# A minibinder against a Kingella transferrin-binding protein B domain

A phenylalanine on a beta strand, set among glycine-rich loops, is the landmark of this site on a Kingella protein containing a transferrin-binding protein B C-lobe/N-lobe beta-barrel domain. Our binder has 79 residues. Nothing here was made or tested: structures and binding effects alike are computed.

Target: MKMKLTVLACAALFGLTACSSGGNSGVSYGGTIGGGASARPTPPAPNPNPAPNPKPAPNPAPTPNPNPAPNPAPAPAPAPSATFNGVAIPAESQNGANTPVSAVGSSTLDNVTVNGINITLKQPGITARTFTNIRKNTETTIASGTYLSHMRFGAYADFNHNNNPDSNPSYTFALGSVTPVADVPTSGTATYNGLAVGSVIGGGAFQEGTSTFNVDFGAKKLDGSVTIGAFNPIPLTANINGNQFSGTSAEGVHTDGRFYGPQAAEMGGVFNGEVPAPVGGGTFKWIGSFGAKK

Starting binder: MEEKKEEILEIVKEGAYTMSAQELQEWLQEKLEKRGYNLSPSVVIVKENGEEYVYVIYKDKDKPATPENQVVHKIKRKK

Predicted structure:
Amino acid sequence: MKMKLTVLACAALFGLTACSSGGNSGVSYGGTIGGGASARPTPPAPNPNPAPNPKPAPNPAPTPNPNPAPNPAPAPAPAPSATFNGVAIPAESQNGANTPVSAVGSSTLDNVTVNGINITLKQPGITARTFTNIRKNTETTIASGTYLSHMRFGAYADFNHNNNPDSNPSYTFALGSVTPVADVPTSGTATYNGLAVGSVIGGGAFQEGTSTFNVDFGAKKLDGSVTIGAFNPIPLTANINGNQFSGTSAEGVHTDGRFYGPQAAEMGGVFNGEVPAPVGGGTFKWIGSFGAKK
Amino acid sequence: MEEKKEEILEIVKEGAYTMSAQELQEWLQEKLEKRGYNLSPSVVIVKENGEEYVYVIYKDKDKPATPENQVVHKIKRKK
């Protein structure tokens, strides 16, 4: 009984305006991230995908910005109010607009609630080192496993939310035991290596990948890359502010994240942005998340 | 090298017009493994100017993902 208005943002009728968090009958995020709960790292494997929404037209290639815009104004993060804290972004970001990064919190790393959706990150009795793939009805989740001790990151998609084929919410996220600001190193450098998950919006399922970062705590800067599948590495750059970092690469890819664990033992966050396709004149609109450790 | 690229392109074309990106990627991975190739493919289907295009990108599994190590096929999905 009960209607929810969110579902009506589907934009197929508007020539592919991407919908907000609720599905978009015109947008398909490359199928559902499937995959068994088994330890086999078969990435999302429901063949064939649950019926994807019709694809919206991608935005035109962005006009080159002669003056790369500064990072979006980082809202001062509120003080952490939960045991585990972090960030999430929706995959339905449209038209090249910057996707708002949301603060998220949880009392456990076994799940997280993003925009009213409870996302399961660990199933009882199942342990995976790198990634676990969780499928529930029309929902799929890739979540990091025990490789990281102080955080989890991942991706979520639902192709038929609340039995509404026009509601296809999708998120990437990273959260954990945030390093207290006073415990973040103030000098020295470190290299972090880890994992990632990402997708081209409208173009395919979320895929697993790797990440690497060079962090300079003295200069309060970091740079690195995320490599998803066989695609070109996606460069990321950020400035460090306390226990958080955010920035925009020269190519225009945004990232936002935090340090986790004692003495910034781990780091992780989300990213989104457009990069040129490897040939031709098109662009790939990336969304994803990562987590890495020293 | 060149013969490998043409062979793989023909394999890609067998599925590029009908499969989803996930189906094509899994199918292509299986085909490459059966032929003894040590290649890692990634597939995306995107819409550009109202037309759908399939991008298939592959590299040697043991090499970094750089332009020198990648092969890219772009196929218009018109049938």

At the outset, binder V44, Y55 and I57 cover a nonpolar patch that includes target V200, F231, P278 and F284. Binder S42 and Q70 hydrogen-bond to the backbone of target A230. Below, changes are always in the binder, and the partners they touch belong to the target.

## Round 1

A21G+K74M seems to diminish predicted affinity. Glycine in helix 2 gives up a faint touch on target G203 and G204, while M74 in strand 3 keeps V279 and adds G280. The binder shifts, losing its Q25 hydrogen bond to target Q207 and its V72 contact with V279. We keep the starting design.

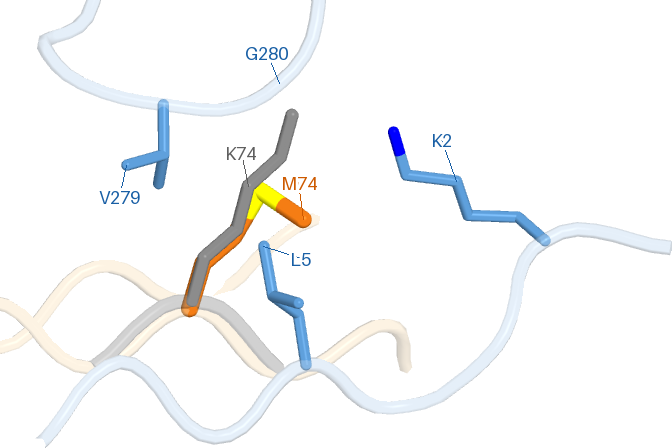
K74M near target V279 and G280, with the old side chain gray, the new one orange and target residues blue. Each close-up shows one of several predicted models, with close polar atoms joined by dashes; the text follows the consensus of the predictions, so the two can differ.

## Round 2

The predicted effect of E3Q+T18D+S40K on binding is positive. Positions 3 and 18 make no lasting target contact, and K40, like the serine, only grazes A230, so local contacts do not explain the gain. The binder resettles, bringing its loop residues A65 and P67 against target P233 and N232, though Y55 leaves A277 and K59 eases off A230. This becomes the best design so far.

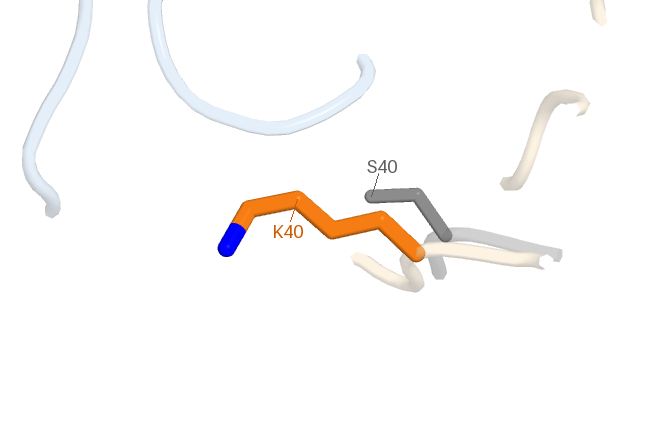
S40K, with no target residue near enough to draw.

## Round 3

With P41W+V44I+A65I, predicted binding weakens. In strand 1, W41 still only brushes target A230, and I44 keeps the valine's partners. The larger loop residue I65 trades P233 for T227 and A230, and the binder docks differently, perhaps to accommodate the added bulk.

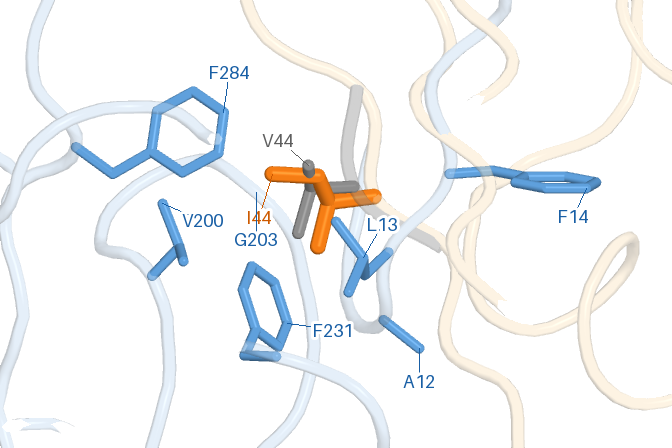
V44I beside target V200, G203, F231 and F284.

## Round 4

The Q22H+V44I+I57K variant is expected to bind far less strongly than the best design so far. H22 leaves target A205, and I44 exchanges G203 for W286. K57 in strand 2 gains a hydrogen bond to N232 but loses P278, and binder Q70 lets go of the A230 backbone. Placing a charge against nonpolar F231 is plausibly costly.

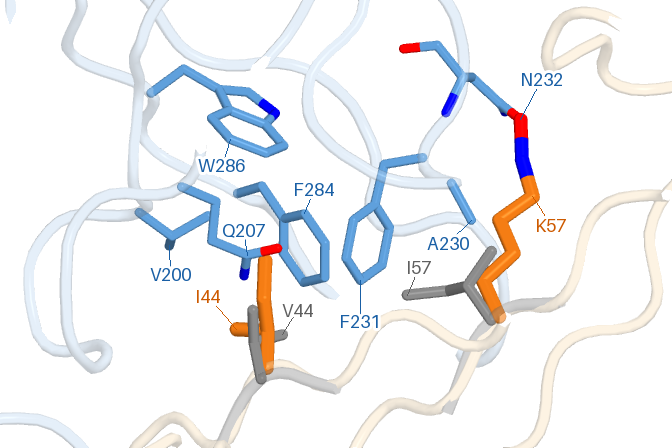
V44I and I57K with target V200, F231, N232 and F284.

## Round 5

V44A+V54L+Q70F seems to diminish predicted affinity sharply, and no reliable binding geometry emerges. Position 54 had no stable target contact. Alanine would cover less of target V200, F231 and F284, and phenylalanine cannot make the hydrogen bonds of Q70, so there are several suspects.

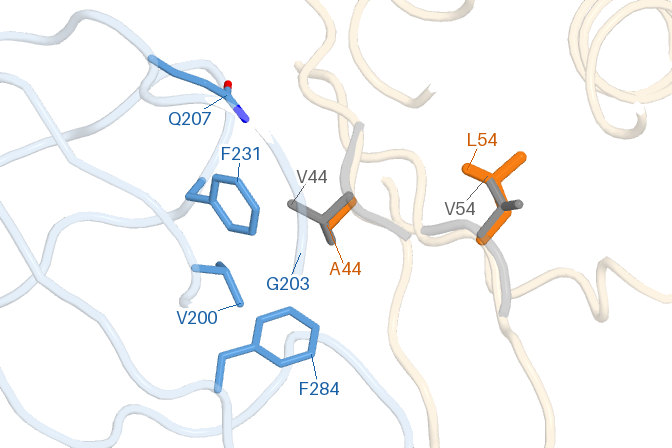
V44A and V54L on the earlier pose, with target V200, F231 and F284.

## Round 6

The computed effect of S42N+P67Y+Q70D is strongly negative. Y67 stays against target N232, and N42 keeps the serine's bond to Q207. However, neither N42 nor D70 bonds to the A230 backbone, and D70 loses the N232 bond too. The binder adopts another orientation, possibly for want of these anchors.

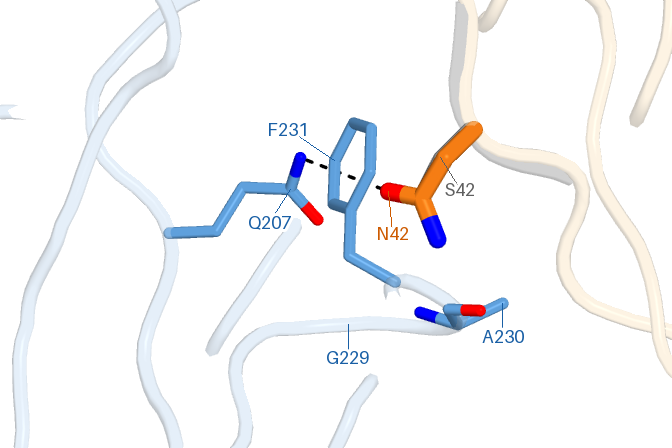
S42N beside target Q207, A230 and F231.

## Round 7

Given A21L+V44Y+I57L, the binder is predicted to hold the target much less strongly. L21 sits more firmly on target G203, but Y44 loses V200 and G203, and L57 loses P278. Binder A65 and P67 also lose their contacts. The patch appears to select for shape as well as hydrophobicity.

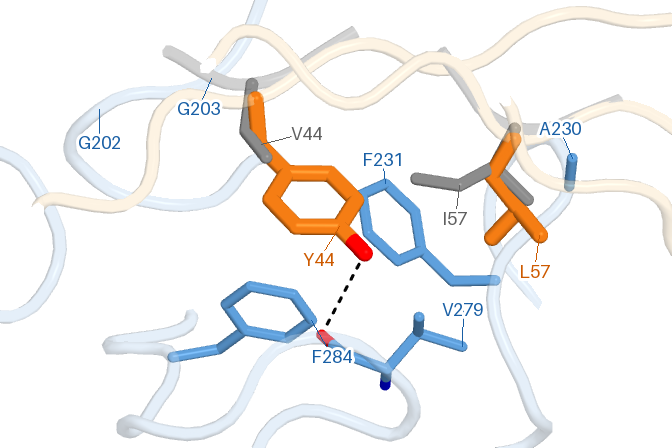
V44Y and I57L near target G203, F231 and F284.

## Round 8

With E26D+Q70R, modelled binding weakens greatly. D26 in helix 2 forms a new salt bridge with target R135, and R70 keeps the bonds to A230 and N232. Meanwhile binder S42, V44 and A65 lose packing against A230, G203 and P233, respectively. The longer arginine may displace the binder, though the contacts hardly explain so large a drop.

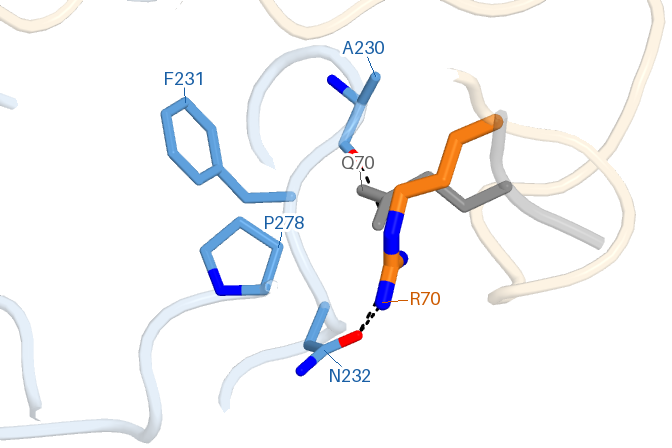
Q70R among target A230, F231, N232 and P278.

## Round 9

The P41M+K59M+Q70H variant is predicted to bind far less strongly. Both methionines merely skim the target around A230. Histidine reproduces neither the A230 nor the N232 hydrogen bond, perhaps because its ring lacks the reach and flexibility of glutamine. Binder Y55 also slips off target P278.

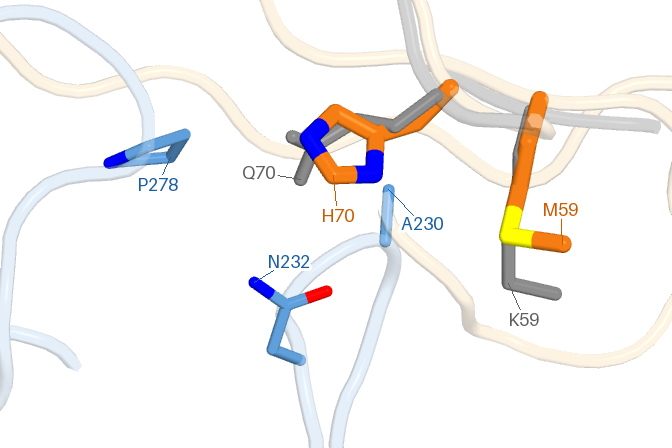
Q70H and K59M near target A230, N232 and P278.

## Round 10

Y55L+Q70D seems to diminish computed affinity. Leucine in strand 2 retains target V279 and F284 but misses P278, which the broader ring covered. D70 bonds to N232 but not to the A230 backbone, and the binder sits differently. Either loss could contribute.

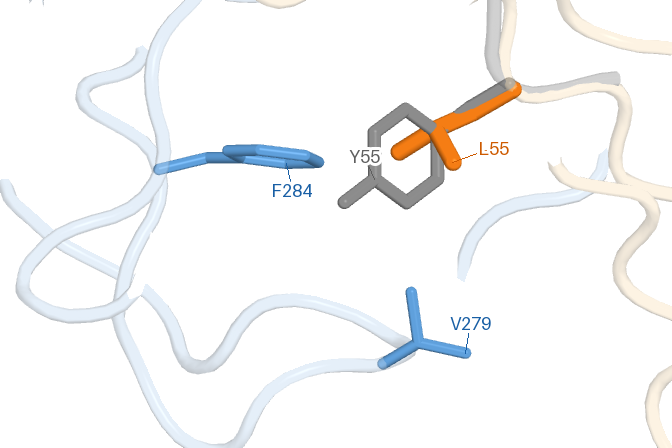
Y55L against target V279 and F284.

## Round 11

The expected effect of A21T+V44I+I45M is strongly negative. T21 adds faint contacts with target G30 and G31, I44 keeps the same partners, and M45 preserves the main-chain bond to G203. The losses lie elsewhere: binder I57, A65 and P67 come away from target P278, P233 and N232. No single change clearly accounts for that.

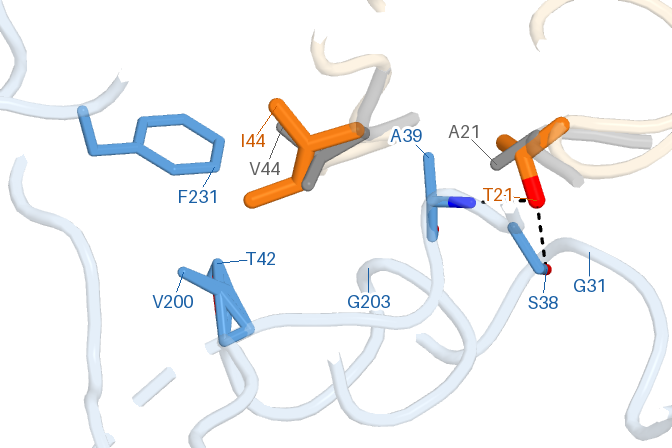
V44I and A21T with target G31, V200, G203 and F231.

## Round 12

Carrying A21Y+Q25R+V72A, the binder is predicted to bind less strongly. Y21 reaches target A205, while R25 abandons a light touch on Q207. A72 in strand 3 still meets P278 and V279, but binder Y55 and K74 lose those respective partners, suggesting a looser fit against this loop.

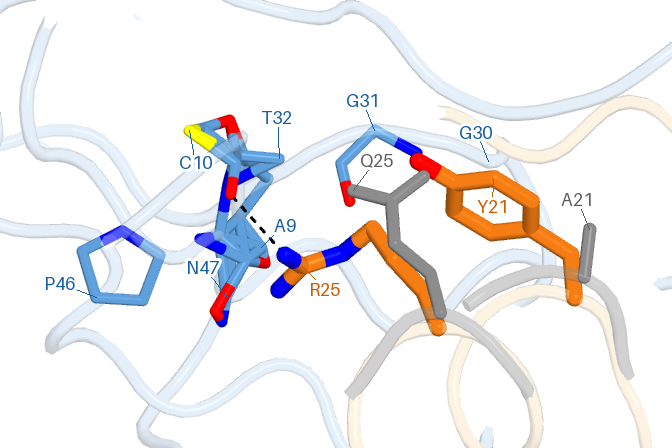
A21Y and Q25R near target G30, G31 and T32.

## Round 13

With Q25H+Q70Y, predicted binding weakens drastically, leaving no trustworthy complex to inspect. Binder Q25 had only grazed target Q207, whereas Q70 bonded to A230 and N232. Replacing that amide with a bulky ring is the likelier cause, though unproven.

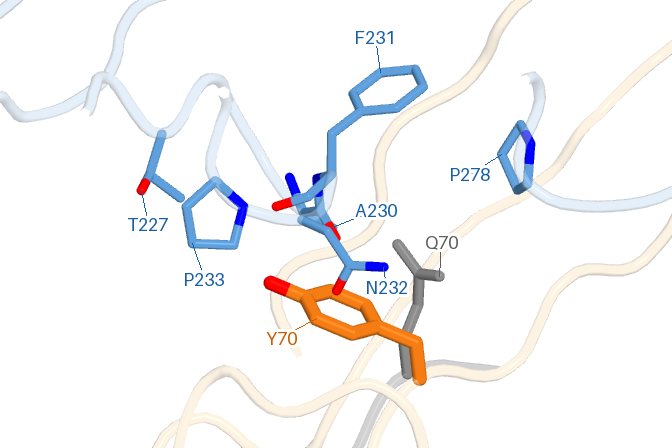
Q70Y on the earlier pose, near target A230, N232 and P233.

## Round 14

The K59Y+T66E+V72S variant is expected to bind far less strongly. Y59 lies against target G229 and A230, but E66 loses a slight contact with N232, and the binder reorients. S72 leaves P278 and V279 altogether, as one might expect of a small polar group facing nonpolar side chains.

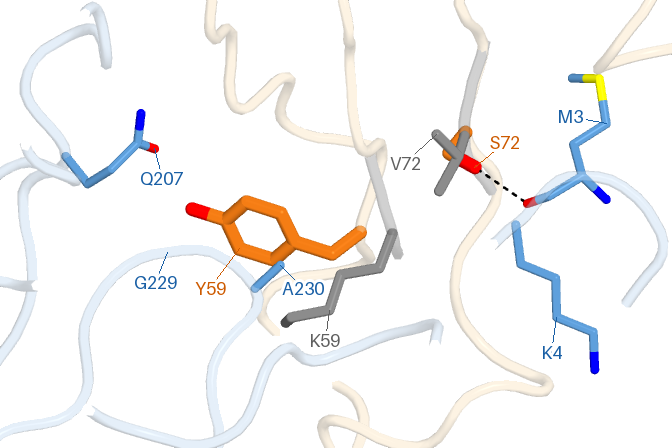
K59Y and V72S with target Q207, G229 and A230.

## Round 15

S42L+I57L+Q70F seems to diminish predicted affinity severely. L42 and F70 cannot form side-chain hydrogen bonds, and they keep only a graze on target Q207 and a contact with A230, respectively. The binder docks differently, with L57 leaving the F231 patch for target L13 and F14.

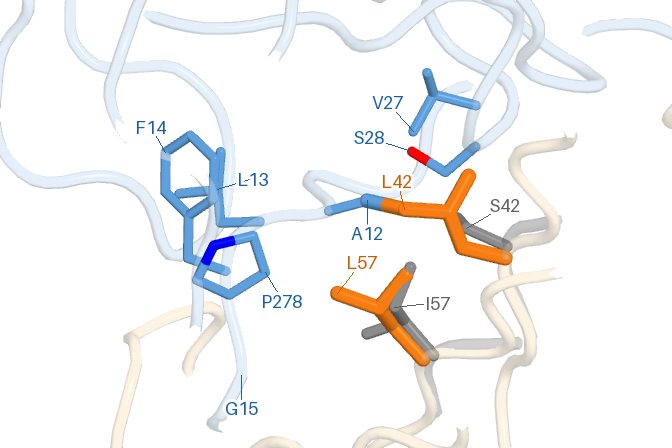
S42L and I57L with target L13, F14 and P278.

## Round 16

The predicted effect of V46Q+A65G is positive. Q46 in strand 1 keeps the valine's contact with target F284 and adds a hydrogen bond to the T283 backbone, while G65 loosens its hold on P233. The binder shifts: its A21 meets G203, and its Q25 meets G204 and bonds to the A205 backbone. Binder I45 loses its G203 bond and Y55 leaves P278. Glutamine's mix of methylenes and amide may suit this edge of the patch, but the credit belongs to the pair, and both are carried forward.

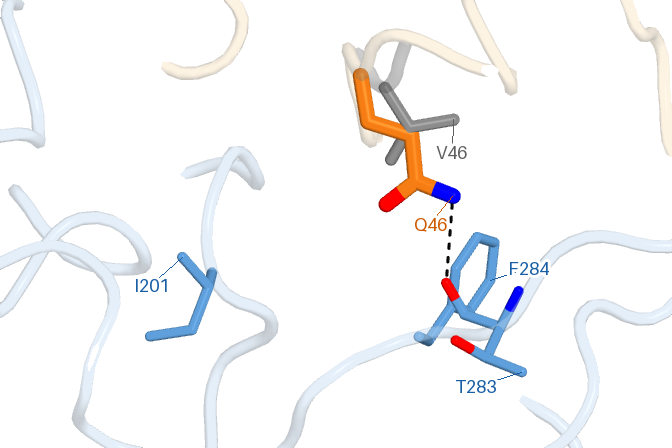
V46Q beside target I201, T283 and F284.

## Round 17

With S20D+K74M, the binder is expected to bind much less strongly. D20 drops a faint loop contact with target N163, and M74 again touches V279 and G280. Binder Q25 loses its hold on A205 and Q207, and P41 loses a backbone bond to Q207. These losses echo round 1, although K74M is not isolated in either.

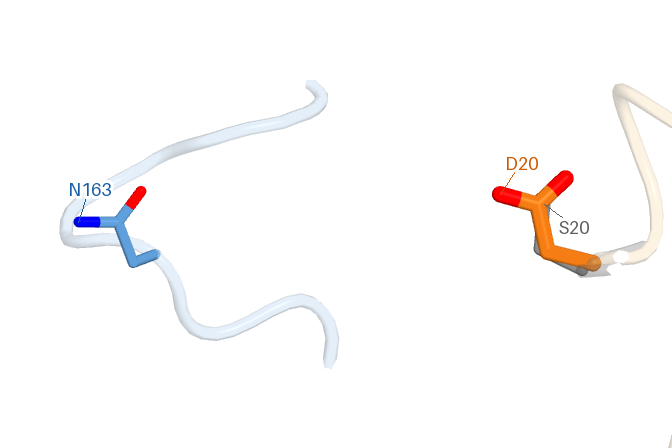
S20D near target N163.

## What this target wants

The best design overall comes from round 16 and carries E3Q+T18D+S40K+V46Q+A65G. It has a confidently modelled interface and is predicted to bind far better than the start.

Final binder: MEQKKEEILEIVKEGAYDMSAQELQEWLQEKLEKRGYNLKPSVVIQKENGEEYVYVIYKDKDKPGTPENQVVHKIKRKK

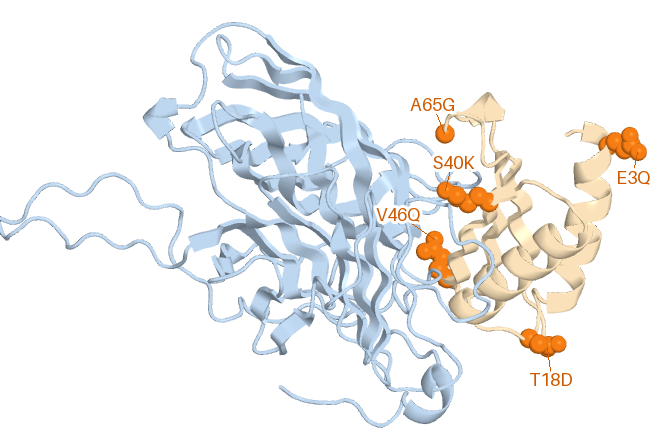
The final complex, with the target pale blue, the binder pale orange and side chains that differ from the start as orange spheres.

The predictions favor a closely fitted nonpolar center: binder V44 against target V200, F231 and F284, I57 against F231 and P278, and an aromatic Y55 against V279 and F284. Binder V72 and K74 cover the adjoining loop around target V279.

Around that center, they favor neutral polar groups that bond to exposed target backbone: a small S42 and a longer Q70 to A230, Q46 to T283, and Q25 to A205. Binder S42 and Q70 also bond to target Q207 and N232, and the main chains of binder V43 and I45 pair with target G204 and G202.

The predictions argue against resizing V44, introducing charge or different branching at 57, enlarging S42, or replacing Q70 with a ring or a charge. Because every round combines changes, these are trends rather than isolated effects. An added contact, even a salt bridge, often comes with weaker predicted binding when the existing fit is disturbed.